User: An arginine stands out in the largely hydrophobic site on my target, a pyocin knob domain-containing protein from Clostridium symbiosum. What does this surface want from a helical minibinder?

The target sequence is: MQIIVYHSKARKTMCGMGTFCLIGMISLQLTIQNGEMAFQELINSFNLNNATERKLYRAGNSATIKTLQNLPPAVSSGEVIIIWLPSLPDNSYGCQLLIHTSGAVQDVYLRHKYGSTWAGWGSFALS

The starting binder is: DRLKRILTKIGKKLGLSDEEIEEIYYELKEAKKEQENKGVKVKKVEEMSLNELIILVAQAIEAYKMSQ

A model of the two together, with the target as the first chain:
Amino acid sequence: MQIIVYHSKARKTMCGMGTFCLIGMISLQLTIQNGEMAFQELINSFNLNNATERKLYRAGNSATIKTLQNLPPAVSSGEVIIIWLPSLPDNSYGCQLLIHTSGAVQDVYLRHKYGSTWAGWGSFALS
Amino acid sequence: DRLKRILTKIGKKLGLSDEEIEEIYYELKEAKKEQENKGVKVKKVEEMSLNELIILVAQAIEAYKMSQ
């Protein structure tokens, strides 16, 4: 059974008339329409371990970044955007994606949450 | 194209297969067409900043996973 065929069948069944099953896609539609500002929360004096709601968490300057807990160790200035990507509906499992911008430099970090535990931050390049 | 490249890099980091990445890319293109057909202004991919593209890709992956 091919993934494409099965996924198409499941999508039709779940969404009835073959429309997208888009309860999670409300945020995507707002992103398509409004760019990066959909569902944004500006954070200050904030612990990133609590950034587990379906929204964008943003710290827009270096002074604010210095007030945050549990950033990647290399992130000390600039701006960050954090996105929670849940794996379960109760937010006990999932990943944080962190976008770090400092001048012309952009880095992306990821870490996994499993229950009450957070793995360390890993980084990767977008080029 | 920039959208496909960013989706692929982030999707592979999150453990998605090539087939899942292709499905998400298809769904993104269809979602943008659907909004345009409703008369909603949709920002063109070539006009999006890198941060906007990363956010779009992350939210598309989330929506895909929630639809599974």

Expert: Structures and outcomes here are computed, not measured, with changes in binding taken from how a structure predictor rates each variant's interface. Each round alters the working design, the best so far.

User: What does Ile55→Ala do in the binder's third helix?

Expert: The model finds it less likely to bind. Ile55 rests against the target's Leu56 and Ile83, while the alanine variant has no reliable placement. A methyl group is probably too small to fill that hydrophobic space.

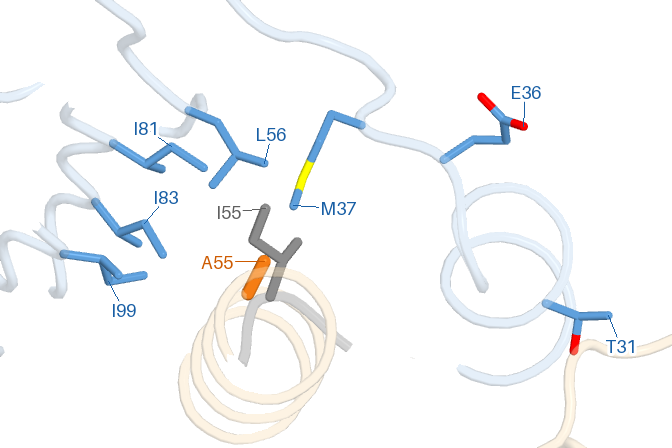
Ile55→Ala near target Leu56 and Ile83, with the old side chain gray, the new one orange and target residues blue. These views use one predicted model apiece and draw its polar contacts as dashes; the discussion ignores those that don't recur across predictions.

User: And Ala31→Tyr in the second helix, together with Asn51→Tyr in the third?

Expert: This pair is also less likely to bind, by the model. Ala31 has no steady contact, whereas Tyr31 hydrogen-bonds to the backbone of target Met25 and lies along that helix. Position 51 trades hydrogen bonds to target Thr101 and Gln106 for contact with Ile81, and the binder moves. Losing those bonds may matter, but neither substitution is isolated.

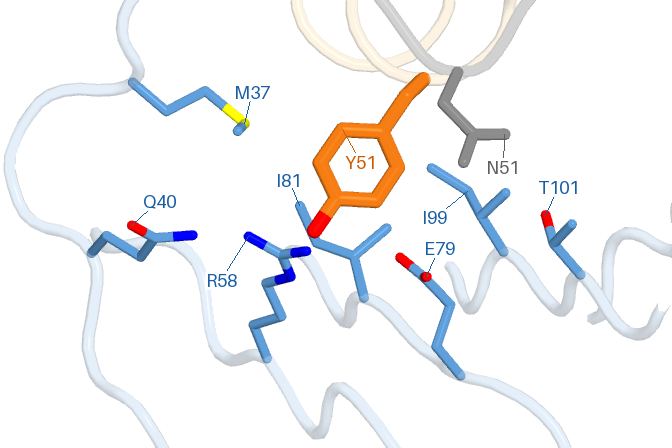
Asn51→Tyr near target Ile81 and Thr101.

User: What about Ile10→Tyr in the first helix?

Expert: Binding becomes far less likely in the prediction. Ile10 sits against target Phe124, and with tyrosine the model cannot settle on an arrangement. The large, polar-tipped ring may not fit there.

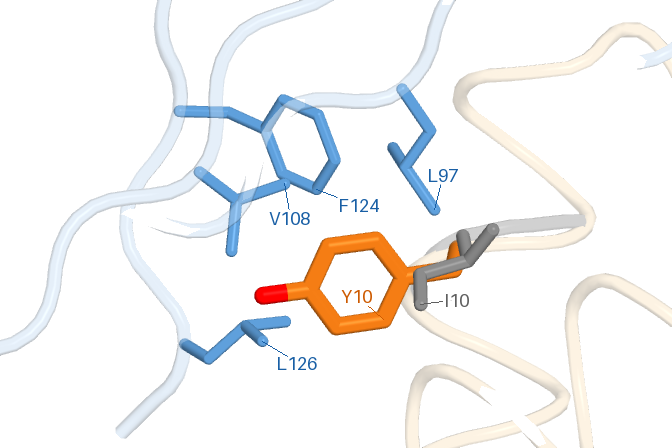
Ile10→Tyr, overlaid on the earlier design's pose, near target Phe124 and Leu126.

User: How does Gln59→Val fare in the third helix?

Expert: It lowers the modelled likelihood of binding. Gln59 lies against target Leu28; valine meets Gly24 instead as the binder repositions. Glutamine's reach may count for more than added hydrophobicity.

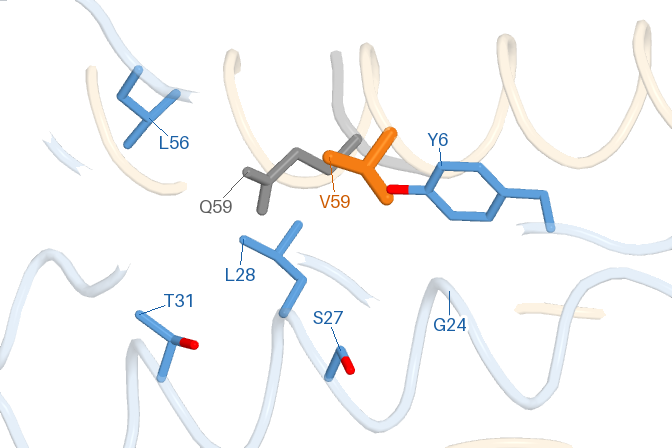
Gln59→Val near target Gly24 and Leu28.

User: Suppose Lys32→Glu in the second helix comes with Met48→Phe in the following loop?

Expert: That variant is more likely to bind, by the model, and becomes the working design. Neither old residue has a steady contact. Now Phe48 leans on target Ile32, and Glu32 grazes target Gln29. The binder resettles, bringing its Ile6, Leu14 and Glu34 against target Leu126, Leu85 and Ile26, respectively. An aromatic ring covering an isoleucine is a plausible gain, though the credit cannot be divided.

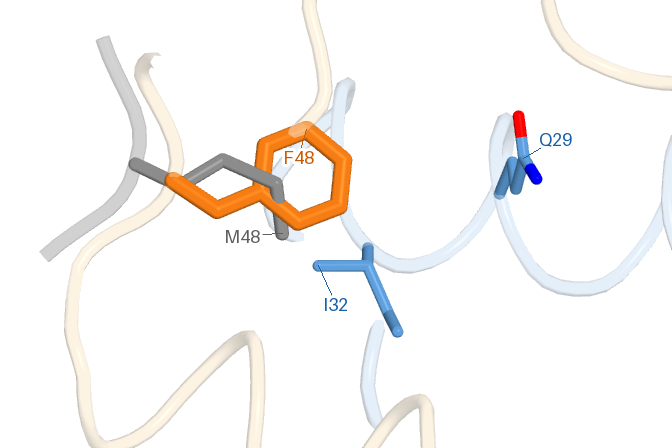
Met48→Phe near target Gln29 and Ile32.

User: What happens with Ala31→Leu?

Expert: The model rates it less likely to bind. In the working design, Ala31 nestles against target Met25 and Ile26. Leucine meets target Leu28 instead, and the binder moves, gaining hydrogen bonds elsewhere but losing contacts with Met25 and Ile26. This spot seems to suit a small side chain.

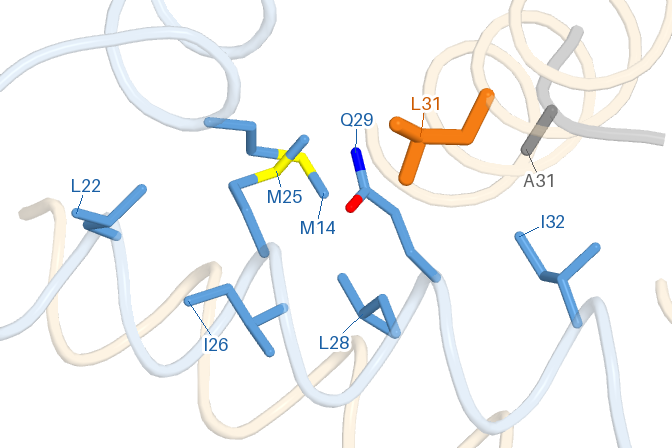
Ala31→Leu near target Met25, Ile26 and Leu28.

User: And Glu27→Gln in the second helix with Glu62→Ile in the third?

Expert: Together they make predicted binding less likely. Gln27 lies against target Phe20 and Cys21, where glutamate only skims the surface. Ile62 touches target Arg54, Leu85 and Pro86, but cannot keep Glu62's salt bridge to the arginine. That loss is a reasonable suspect, although two charges vanish at once and the binder also shifts.

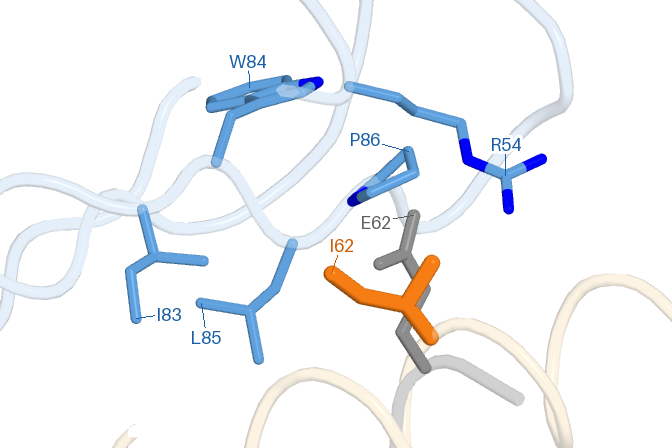
Glu62→Ile near target Arg54, Leu85 and Pro86.

User: What does Lys43→Phe do in the loop?

Expert: It leaves the design less likely to bind, by the model. Lys43 lies against target Gln33 and hydrogen-bonds to it through the backbone. Phenylalanine turns to Gln29, and that bond disappears as the binder moves. A flexible side chain may better suit this polar edge.

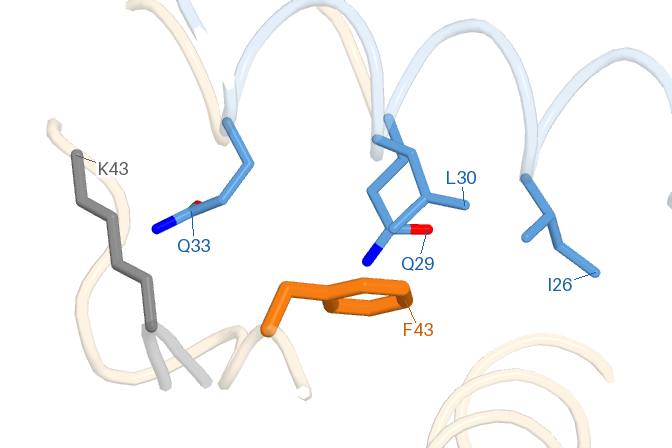
Lys43→Phe near target Gln29 and Gln33.

User: How about Ile54→Met in the third helix?

Expert: The predicted chance of binding drops sharply. Ile54 contacts target Ile99 and Leu126. Methionine also reaches Leu97 and Val108, but the binder is displaced and loses contacts in its first and second helices. A compact, branched side chain probably seats it better, despite touching less.

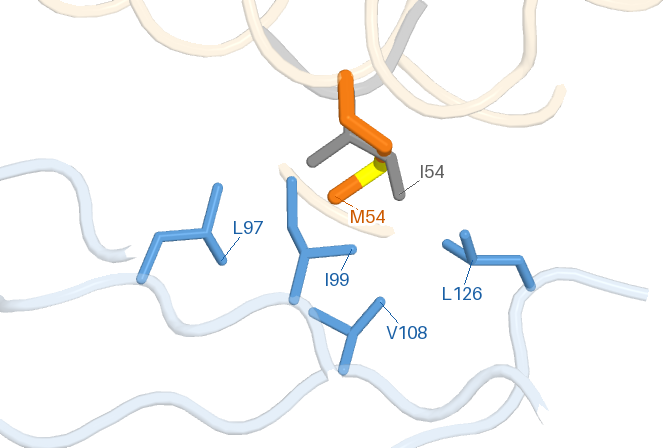
Ile54→Met near target Leu97, Ile99, Val108 and Leu126.

User: And Lys13→Asp in the first helix?

Expert: By the model, it is much less likely to bind. Lys13 lies against target Phe124, while the aspartate variant finds no dependable position. Lysine's long carbon chain can cover an aromatic ring, which a short, negatively charged side chain presumably cannot.

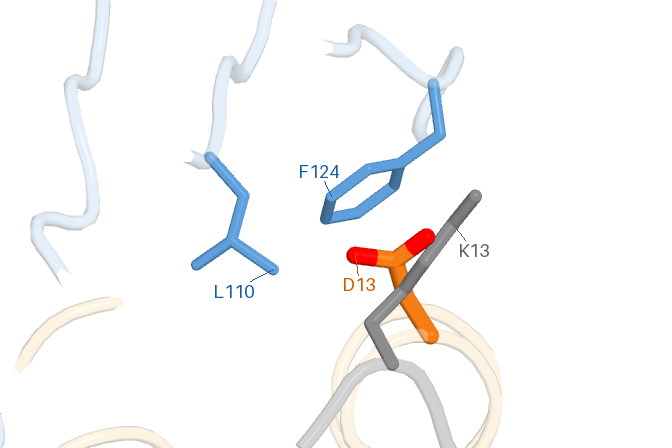
Lys13→Asp near target Leu110 and Phe124.

User: What comes of Gln35→Leu in the second helix?

Expert: The model judges it more likely to bind, so it joins the working design. Gln35 touches target Leu30, and leucine spans both Ile26 and Leu30. Matching these hydrophobic side chains seems to outweigh some contacts lost elsewhere.

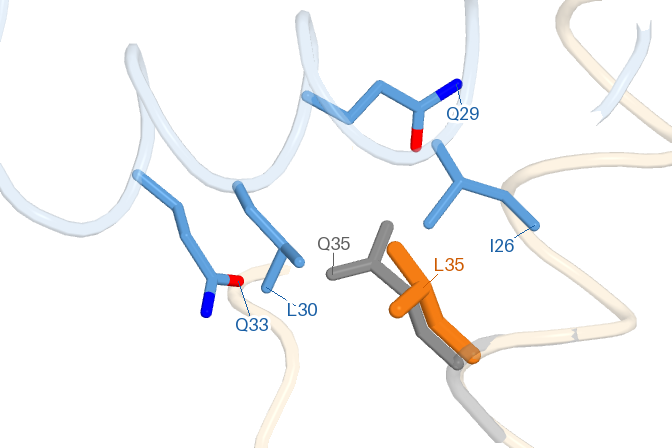
Gln35→Leu near target Ile26 and Leu30.

User: What about Glu62→Asp?

Expert: Modelled binding becomes more likely, and this substitution is kept too. In the current working design, Glu62 only brushes target Arg54 and the region around Leu85. Aspartate forms a salt bridge with Arg54 and sits against Leu85. The shorter side chain apparently places the same charge better.

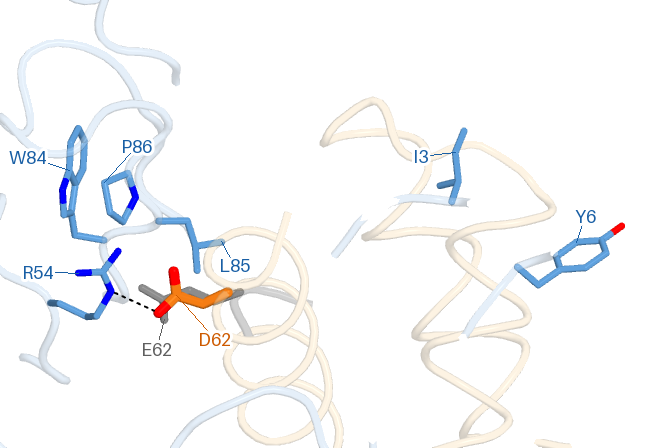
Glu62→Asp near target Arg54 and Leu85.

User: How does Tyr26→Phe do in the second helix?

Expert: It is about as likely to bind, by the model, so tyrosine stays. Tyr26 has no steady contact and phenylalanine just grazes target Tyr6, suggesting the hydroxyl matters little to the interface.

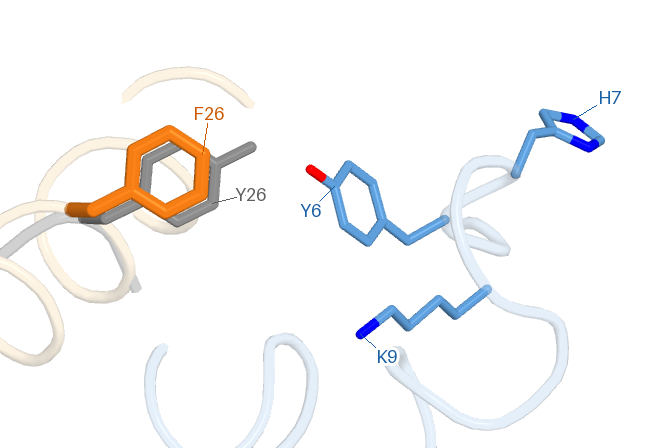
Tyr26→Phe near target Tyr6.

User: And Glu32→Val?

Expert: Here the model makes binding less likely. Glutamate skims target Gln29, and valine skims target Ile32, which explains little. The binder does move, losing hydrogen bonds from its Glu27 to target Leu22 and from its Leu28 to target Gln29, so the effect may be indirect.

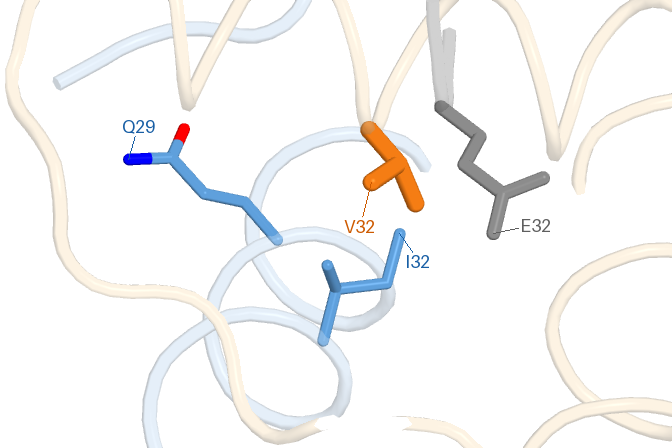
Glu32→Val near target Gln29 and Ile32.

User: What does Glu23→Lys do in the same helix?

Expert: The predicted likelihood of binding is essentially unchanged, and glutamate remains. Glu23 rests on target Phe20, which lysine touches only lightly. Neither that contact nor the charge appears decisive.

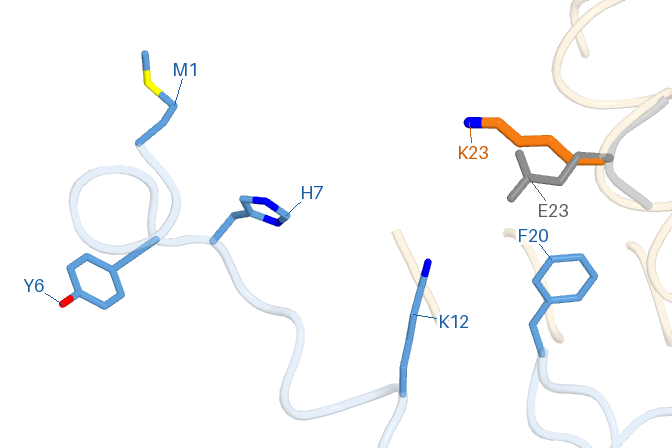
Glu23→Lys near target Phe20.

User: What if Glu34→Ser and Leu35→Val come together?

Expert: The pair is far less likely to bind in the model. Serine gives up Glu34's contact with target Ile26, while valine keeps Ile26 but loses Leu30. The binder shifts and sheds contacts in its first helix as well. Shortening both side chains probably leaves too little against the target helix.

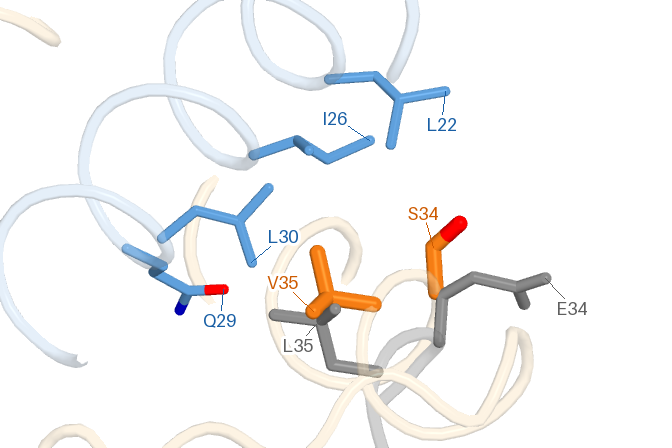
Glu34→Ser and Leu35→Val near target Ile26 and Leu30.

User: And Leu35→Val alone?

Expert: It is less likely to bind, by the model, though the drop is smaller than for the pair. Valine has no steady contact where leucine reaches target Ile26 and Leu30, and the binder moves. Length thus seems important here, and the comparison suggests Glu34→Ser adds its own cost.

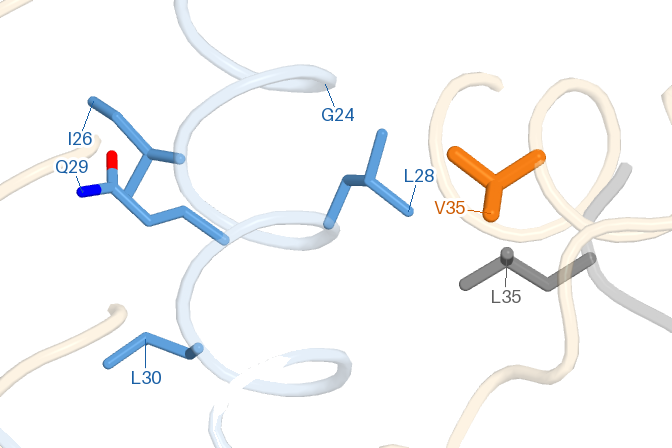
Leu35→Val near target Ile26 and Leu30.

User: How does Met66→Gln fare in the third helix?

Expert: The model sees binding as neither more nor less likely, so methionine stays. Both side chains lie against target Arg54, and their similar length may be all that contact needs.

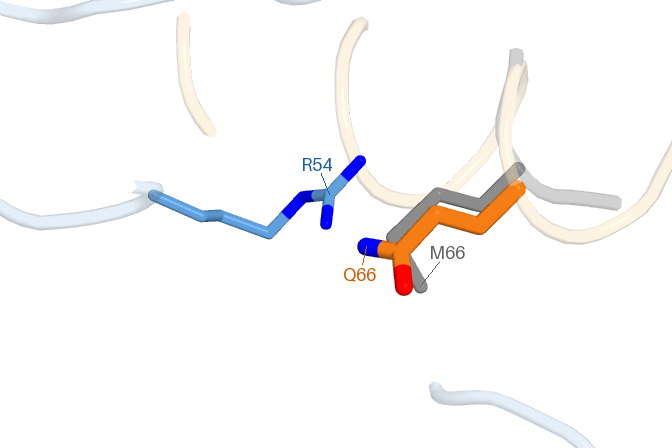
Met66→Gln near target Arg54.

User: Which design comes out best, and what does this target want?

Expert: The best carries Lys32→Glu, Gln35→Leu, Met48→Phe and Glu62→Asp. By the model, it is far more likely to bind than the starting design, and its predicted interface is confident.

Its sequence is: DRLKRILTKIGKKLGLSDEEIEEIYYELKEAEKELENKGVKVKKVEEFSLNELIILVAQAIDAYKMSQ

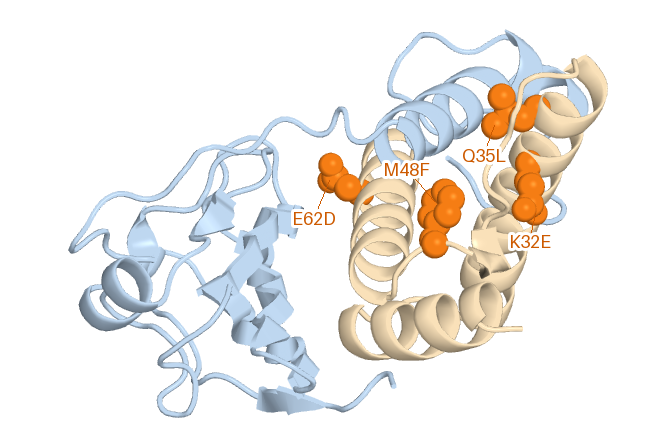
The whole final complex, with the target pale blue, the binder pale orange and side chains that differ from the start as orange spheres.

The predictions favor hydrophobic side chains of closely matched size. On the target's strands, that means isoleucines at binder positions 54 and 55, against target Ile99 and Leu56, respectively. Binder Ile10 and the long chain of Lys13 cover target Phe124. Along the target's helix, the binder does best with a small Ala31 beside Met25 and Ile26, and with Leu35 reaching Ile26 and Leu30. Binder Phe48 covers target Ile32, although its benefit is seen only alongside Glu32.

Among polar residues, the predictions favor a short acid at binder position 62 for target Arg54, and retaining binder Glu32, Lys43 and Gln59. More tentatively, they support keeping binder Glu34, and Asn51 with its hydrogen bonds to target Thr101 and Gln106. Binder positions 23, 26 and 66 tolerate the substitutions tried.

They argue against extra bulk at binder positions 10 and 31, shorter side chains at 35 and 55, aspartate at 13 and methionine at 54. On this surface, added contacts can come at the price of unseating the rest of the binder.